Nanobody design against a SPOR domain-containing protein from Cytophagales bacterium

Target sequence: MPTTTGYEYQRGGHPFELRTGHHVVVAVFATYEGAERYTARLNYNGYPAAKFGYLSVREQYYVYISYSADDVGQARTERDRVRRINRDQFSKAWVLSVVDRE

Starting nanobody, numbered sequentially along the chain: QVQLQESGGGTVQPGGSLKLSCSAAPEFLRSIDFVGWFRQAPGQEREFVAGILLKGGTTYYADSVKGRFTISRDNAMNAVYLQMNSVKAEDTAVYYCAAFKLRSGYSGSDANKYWGQGTQVTVSS

Computed backbone of the complex, before any changes:
Amino acid sequence: MPTTTGYEYQRGGHPFELRTGHHVVVAVFATYEGAERYTARLNYNGYPAAKFGYLSVREQYYVYISYSADDVGQARTERDRVRRINRDQFSKAWVLSVVDRE
Amino acid sequence: QVQLQESGGGTVQPGGSLKLSCSAAPEFLRSIDFVGWFRQAPGQEREFVAGILLKGGTTYYADSVKGRFTISRDNAMNAVYLQMNSVKAEDTAVYYCAAFKLRSGYSGSDANKYWGQGTQVTVSS
């Protein structure tokens, strides 16, 4: 069965807020430091472009390895690619979409 | 070398008040978009407490401190303050001031972050 659209959220105004667009998320943390440390580990271990940001509507920090501003299909393709290449870490990678709607 | 200096930590009784200060050179603050307070209790990860956008003055608070803590800025004193009211035992922590140049996403190795050395707040019964 297809997944729901529950992975699409309105962007908040937090200074660490995720940009609008599509993020291939690999981890979620309740704390800034947790997300920062995990991202640093990824940066050091083969994913120098990994970043994290905050989602106000969920009050959590999301670590992502890929970002696409306009093309959810490209994000989904990248999600599927990293799931295949690094099954030990990224078998549960998913696409989080942030939209600029009220 | 030290870009940010925290002060004002100490011991306070539950229900009491304490005011923390984060000061920096005005030249440094002109390059900064956001100043935040973070805290770390023993055995815990560092958590966001409150922050302020230096342009416009918009403030942000963690749910655990909303209504009790107030962040403010004094341009004349080149300082950002955290007024802590109605303090609780769970507020005991080292409090860090941090300055940020905002970017689209943050890396764990991002050099756009500047941390103070921390100031201890202890809420003793």

All structures and changes in binding described here were computed, not measured.

Candidate 1. The variant with Leu53 to Phe, Tyr106 to Trp, Gly108 to Gln and Ser109 to Gln was predicted to bind worse than the starting design, the first incumbent. In the binder's CDR3, Tyr106 had rested against target Phe16 and Phe52, sharing a backbone hydrogen bond with the latter, and the Gly108 backbone had hydrogen-bonded to target Asn43. All four replacements added bulk, possibly too much, but no reliable pose emerged to show where.

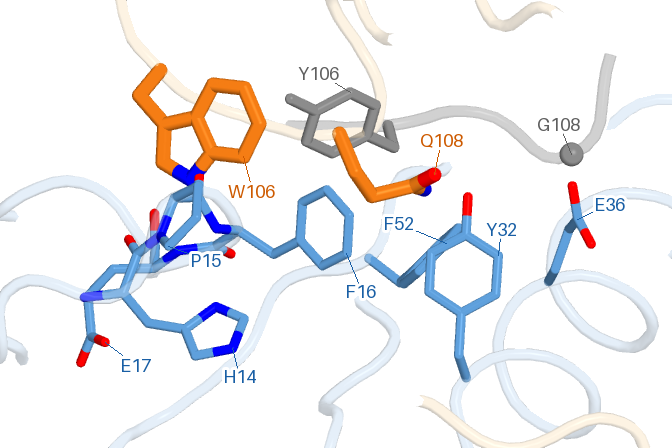
Tyr106 to Trp and Gly108 to Gln, superposed near target Phe16, Tyr32 and Phe52, with old side chains gray, new ones orange and target residues blue. Throughout, dashed lines are the polar contacts of just the one model drawn; the text goes by what most predictions agree on, which may be fewer bonds.

Candidate 2. The substitution set Phe34 to Ala, Leu53 to Lys, Tyr106 to Met and Gly108 to Thr underperformed the incumbent in prediction, and its placement was uncertain. Phe34, in CDR1, had covered target Pro15 and Phe16, while Leu53, in CDR2, had only grazed Pro15. Removing the rings at both 34 and 106 may have left target Phe16 poorly covered.

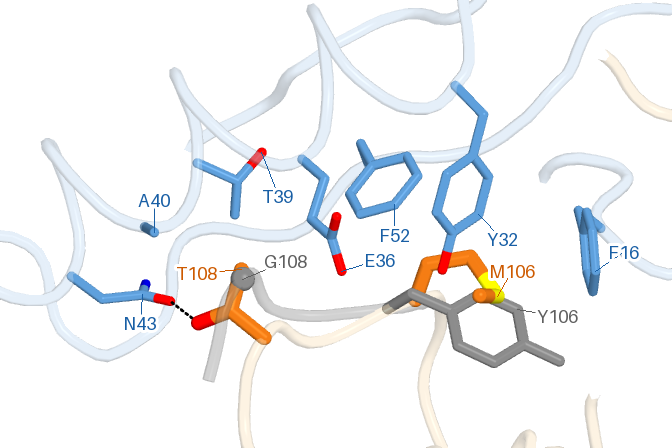
Tyr106 to Met and Gly108 to Thr near target Phe16, Asn43 and Phe52.

Candidate 3. Applied to the incumbent, Tyr106 to Ser and Gly108 to Val were predicted to be highly beneficial. The pose shifted, and Val108 took over the contacts with target Phe16 and Phe52, leaving Ser106 just brushing target Arg19. Binder Ser107 and Ser109 came to lie against target Lys51, and Ser109 hydrogen-bonded to the backbone of target Phe52, while Ser104 lost its backbone bond to Lys51. A compact hydrophobic side chain plausibly suited the two aromatic rings, although neither substitution was tested alone. This candidate became the incumbent.

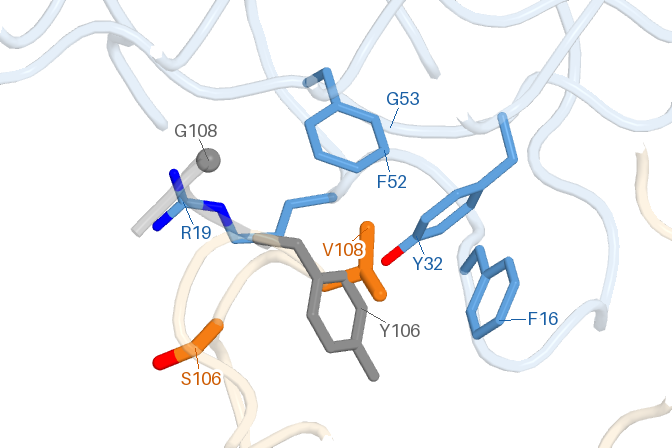
Gly108 to Val and Tyr106 to Ser, superposed near target Phe16, Arg19 and Phe52.

Candidate 4. Phe100 to Met with Leu102 to Tyr was strongly unfavorable for predicted binding, and gave no dependable pose. Phe100, in CDR3, had contacted both Phe16 and Tyr32 of the target, whereas Leu102 had merely skimmed target Pro15. Trading a flat ring for a flexible chain in that aromatic cluster was the likelier cost.

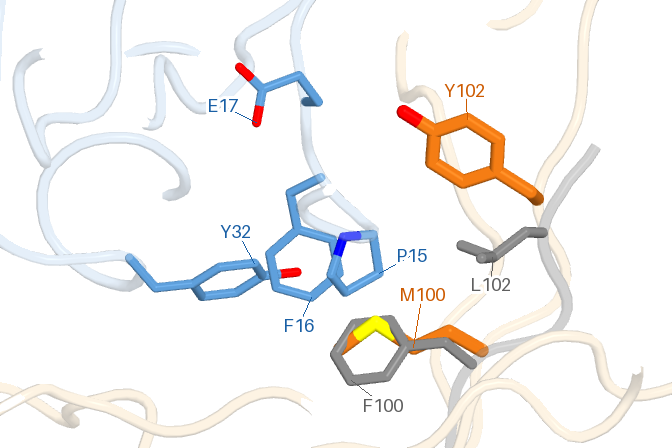
Phe100 to Met and Leu102 to Tyr near target Pro15, Phe16 and Tyr32.

Candidate 5. The variant with Leu102 to Arg and Ser109 to Asp was modelled as a severely compromised binder that could not be placed with confidence. Ser109 had fitted against target Lys51 and Phe52 and bonded to the Phe52 backbone. Aspartate might seem a good partner for a lysine, but it cannot normally donate a hydrogen bond and is costly to bury. Arg102 also brought charge near nonpolar target Pro15.

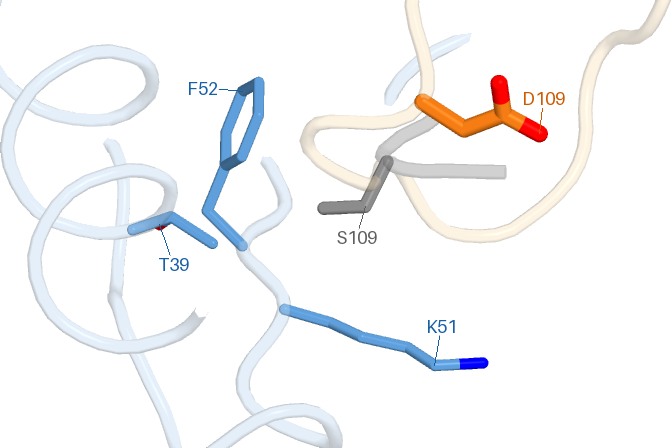
Ser109 to Asp, superposed near target Thr39, Lys51 and Phe52.

Candidate 6. The set Tyr60 to Ala, Ser106 to Tyr, Ser107 to Trp and Asp110 to Gln fell far below the incumbent in prediction, with no settled pose. Tyr60, in CDR2, had lain against target His14 and Pro15 and hydrogen-bonded to the backbone of target Gly13. Ser107 and Asp110 had both met target Lys51, the aspartate through a salt bridge. Lost packing, lost charge and two added rings in CDR3 could each have contributed.

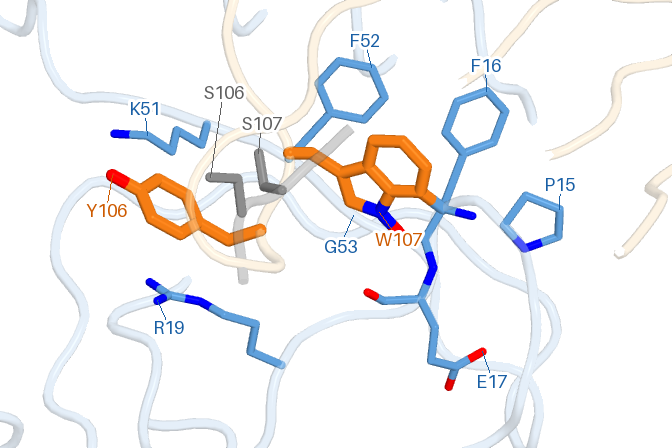
Ser107 to Trp and Ser106 to Tyr near target Arg19, Lys51 and Phe52.

Candidate 7. Together, Leu102 to Tyr and Ser109 to Gly were predicted to be very detrimental, and the binding mode became unclear. Leu102 had little contact to lose. Glycine, however, removed the hydroxyl that had reached the backbone of target Phe52, and may also have loosened CDR3.

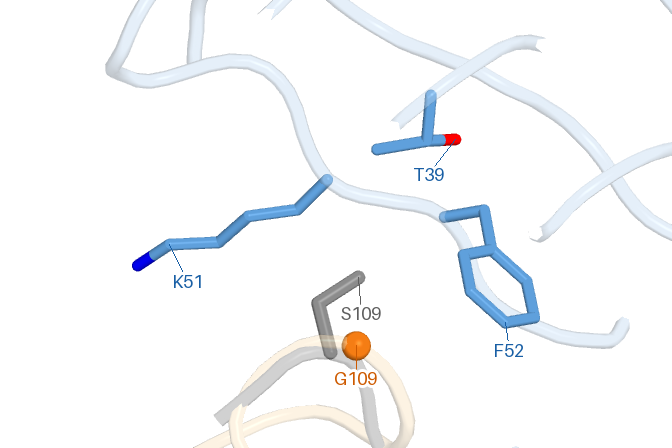
Ser109 to Gly near target Thr39, Lys51 and Phe52.

Candidate 8. Tyr60 to Phe with Asp110 to Ser was computed to be highly unfavorable and yielded no trustworthy pose. Phenylalanine kept the ring but lacked the hydroxyl that had bonded to target Gly13, and serine could not form the salt bridge to target Lys51. The two effects could not be separated.

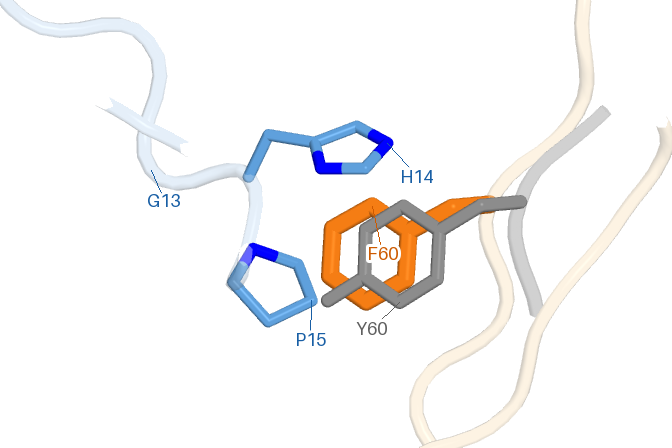
Tyr60 to Phe near target Gly13, His14 and Pro15.

Candidate 9. The variant with Tyr60 to Phe and Ser106 to Thr was predicted to be a much poorer binder, again without a clear placement. Ser106 had been only marginally in contact with target Arg19, so suspicion fell on Phe60. A large ring with no polar tip may have suited the target's Gly13 to Pro15 loop poorly, though the contacts did not explain so large a drop.

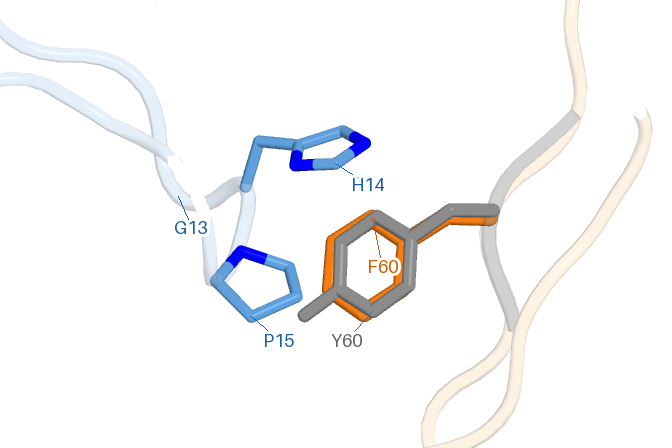
Tyr60 to Phe beside target Gly13, His14 and Pro15.

Candidate 10. The pair Phe34 to Leu and Ser106 to Val roughly matched the incumbent in prediction. Leu34 covered target Pro15 and Phe16 as phenylalanine had, and Val106 stayed at the fringe of target Arg19, while binder Leu53 lost its contact with Pro15. Position 34 apparently did not need an aromatic ring. The incumbent was kept.

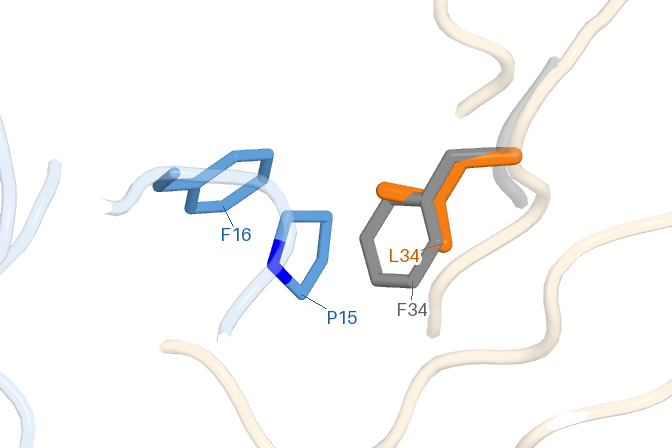
Phe34 to Leu near target Pro15 and Phe16.

Candidate 11. In this binder, Tyr60 to Arg and Asp110 to Gln were predicted to do substantial harm, leaving the pose unresolved. A long, charged side chain replaced the ring against target His14 and Pro15, and the salt bridge to target Lys51 was again removed. Both changes made the binder more positive, which may have been unwelcome near that lysine.

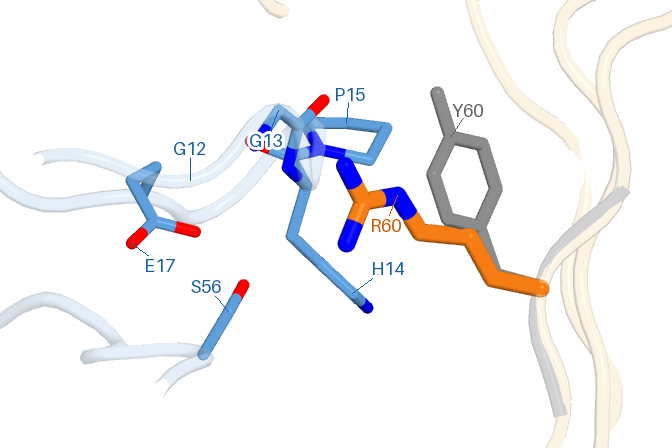
Tyr60 to Arg, superposed near target Gly13, His14 and Pro15.

Candidate 12. Phe34 to Gly with Ser107 to Arg was very unfavorable for modelled binding, and no credible pose was found. Glycine left no side chain to cover target Pro15 and Phe16. Arginine put a positive charge where Ser107 had touched target Lys51, so repulsion may have added to the loss.

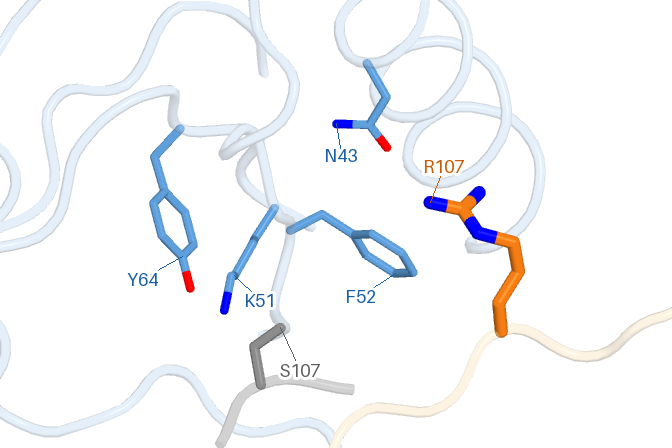
Ser107 to Arg, superposed near target Asn43, Lys51 and Phe52.

Candidate 13. The variant with Phe34 to Ile and Ser109 to Asn was computed to be a far weaker binder, of uncertain orientation. Isoleucine branches closer to the backbone than leucine and may have fitted target Pro15 and Phe16 differently. Asparagine can donate a hydrogen bond, but was perhaps too large for the serine's place against target Lys51 and Phe52.

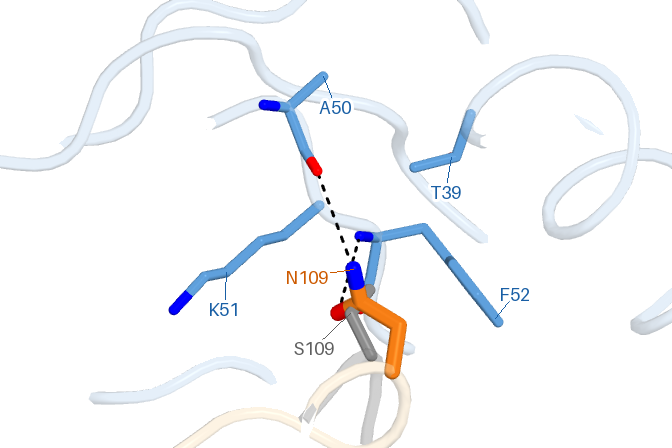
Ser109 to Asn near target Ala50, Lys51 and Phe52.

Candidate 14. The set Tyr60 to Thr and Ser109 to Thr greatly underperformed the incumbent in prediction and lacked a reliable pose. Thr60 was much shorter than the tyrosine that had reached target Gly13. Thr109 kept a hydroxyl but added a methyl group beside target Lys51 and Phe52, which would matter if the serine's fit was tight.

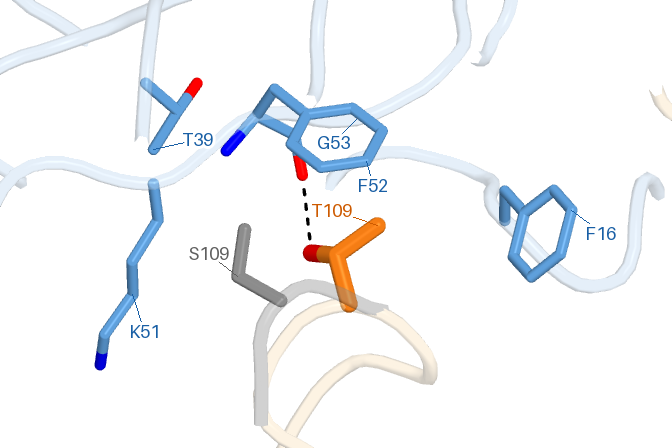
Ser109 to Thr near target Phe16, Lys51 and Phe52.

Candidate 15. Applied together, Phe34 to Tyr, Tyr60 to Val, Phe100 to Met and Ser106 to Tyr were predicted to be severely detrimental. The old residues at 34, 60 and 100 had between them covered target His14, Pro15, Phe16 and Tyr32. With so much of that surface altered and no convincing pose, no single cause could be identified.

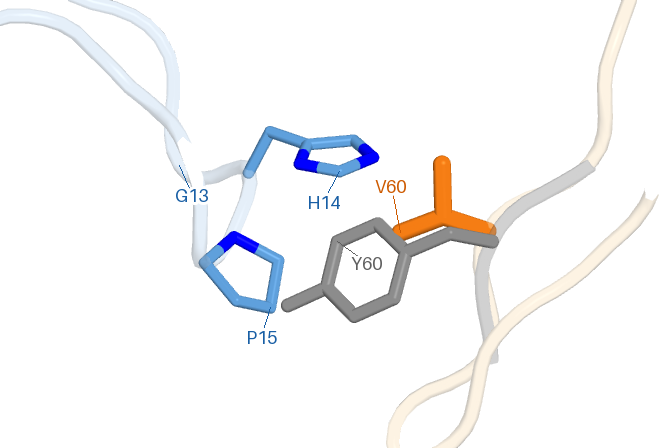
Tyr60 to Val, superposed near target Gly13, His14 and Pro15.

Candidate 16. Leu102 to Tyr with Val108 to Leu was unfavorable for predicted binding. Tyr102 made no lasting contact, and Leu108 touched target Pro15 and Phe16 in place of Phe16 and Phe52. Binder Phe48 gained contacts with Pro15 and Phe16, and Lys113 with target Glu36. However, Phe34 left Phe16, Leu53 left Pro15 and Tyr60 lost its bond to target Gly13. The longer side chain at 108 seemed to disturb its neighbors. Since a pose survived with Tyr102, its partner substitutions in candidates 4 and 7 looked more suspect.

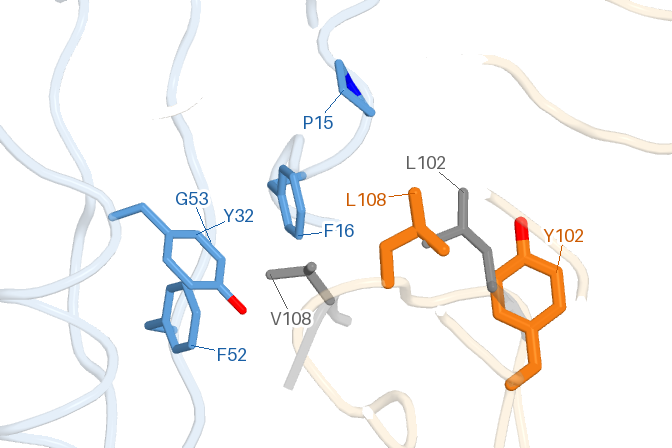
Val108 to Leu and Leu102 to Tyr near target Pro15, Phe16 and Phe52.

Candidate 17. The variant with Phe34 to Leu and Ser109 to Gly was modelled as a badly compromised binder with no well-defined pose. Leu34 had preserved the contacts with target Pro15 and Phe16 in candidate 10. That pointed to Gly109, which gave up the serine's packing and its hydrogen bond at target Phe52.

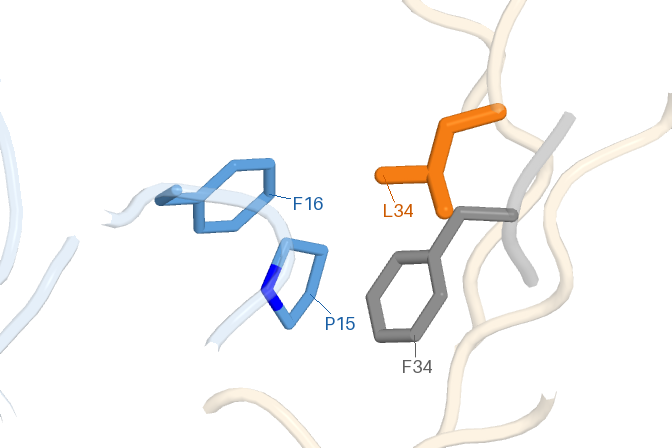
Phe34 to Leu beside target Pro15 and Phe16.

Candidate 18. The set Phe34 to Leu, Lys55 to Arg, Tyr60 to Thr and Asn112 to Pro outperformed the incumbent in prediction. Leu34 still covered target Pro15 and Phe16, and Thr60 still met target His14 and Pro15, without the bond to Gly13. Positions 55 and 112 made no persistent contact before or after. Binder Phe48 gained contact with target Phe16 and Lys113 hydrogen-bonded to target Tyr32, while Leu53 left Pro15. Smaller side chains may have let the surfaces settle together, or proline may have stiffened CDR3, but no substitution could be credited alone. The tolerance of Thr60 implicated Thr109 in candidate 14. This candidate became the incumbent.

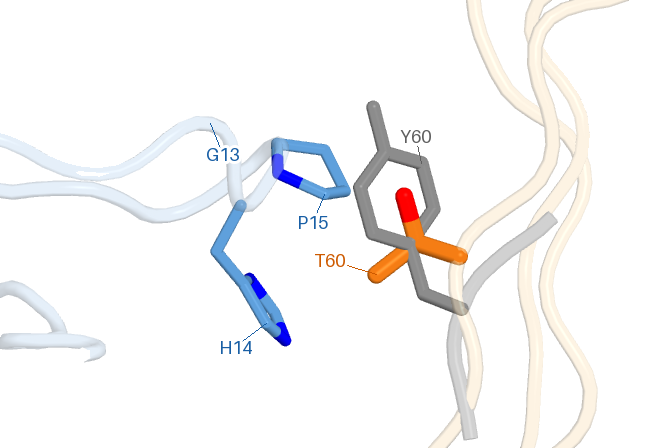
Tyr60 to Thr near target Gly13, His14 and Pro15.

Candidate 19. Applied to the new incumbent, Leu34 to Phe, Phe100 to Leu, Gly105 to Asp and Val108 to Tyr were predicted to be strongly detrimental, and the pose was indeterminate. Positions 34, 100 and 108 had all touched target Phe16, while Gly105 had only grazed target Arg19. Tyrosine may have overfilled the valine's space, and leucine removed the ring that had met target Tyr32.

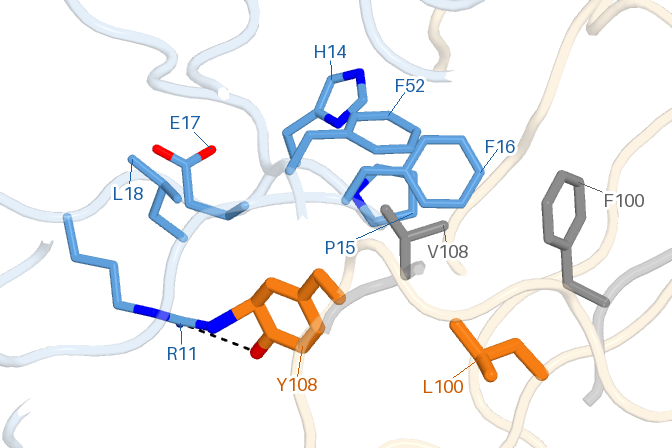
Val108 to Tyr and Phe100 to Leu near target Pro15, Phe16 and Phe52.

The best design was candidate 18, which carried its own four substitutions plus Tyr106 to Ser and Gly108 to Val. It was predicted to bind far better than the start, with moderate confidence in the modelled interface.

Final sequence: QVQLQESGGGTVQPGGSLKLSCSAAPEFLRSIDLVGWFRQAPGQEREFVAGILLRGGTTTYADSVKGRFTISRDNAMNAVYLQMNSVKAEDTAVYYCAAFKLRSGSSVSDAPKYWGQGTQVTVSS

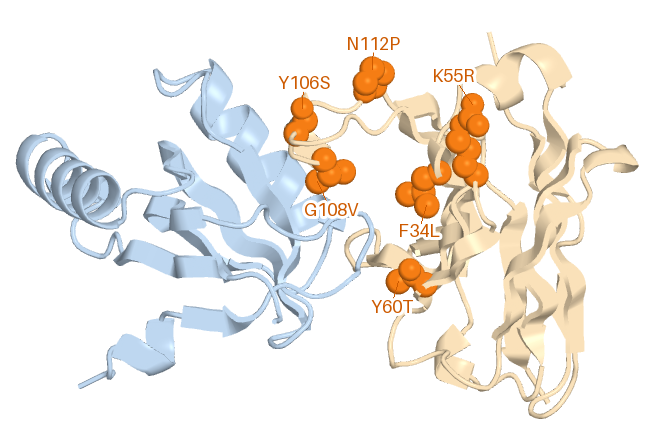
The whole final complex, with the target pale blue, the binder pale orange and side chains that differ from the start as orange spheres.

The predictions favored hydrophobic cover for target Pro15, Phe16, Tyr32 and Phe52. The binder supplied it with leucine or phenylalanine at 34, phenylalanine at 100, a compact valine at 108, and framework residues Phe38, Phe48 and Trp115. At 60, threonine or tyrosine served against target His14 and Pro15, and the bond to Gly13 was dispensable.

Along the target strand bearing Lys51 and Phe52, the predictions favored small polar residues and a negative charge: Ser107, Ser109 with its bond to the target backbone, and Asp110 paired with Lys51. At the target helix, binder Glu45 paired with Arg37, Lys113 paired with Glu36, and the Arg46 backbone bonded to Glu33, although these positions were never varied.

The predictions argued most consistently against replacing Ser109, even with threonine. They also disfavored removing the ring at 100 or the charge at 110, putting bulky residues at 107, going larger than valine at 108, and shrinking 34 to alanine or glycine. Every candidate carried several substitutions, so these preferences remained inferences.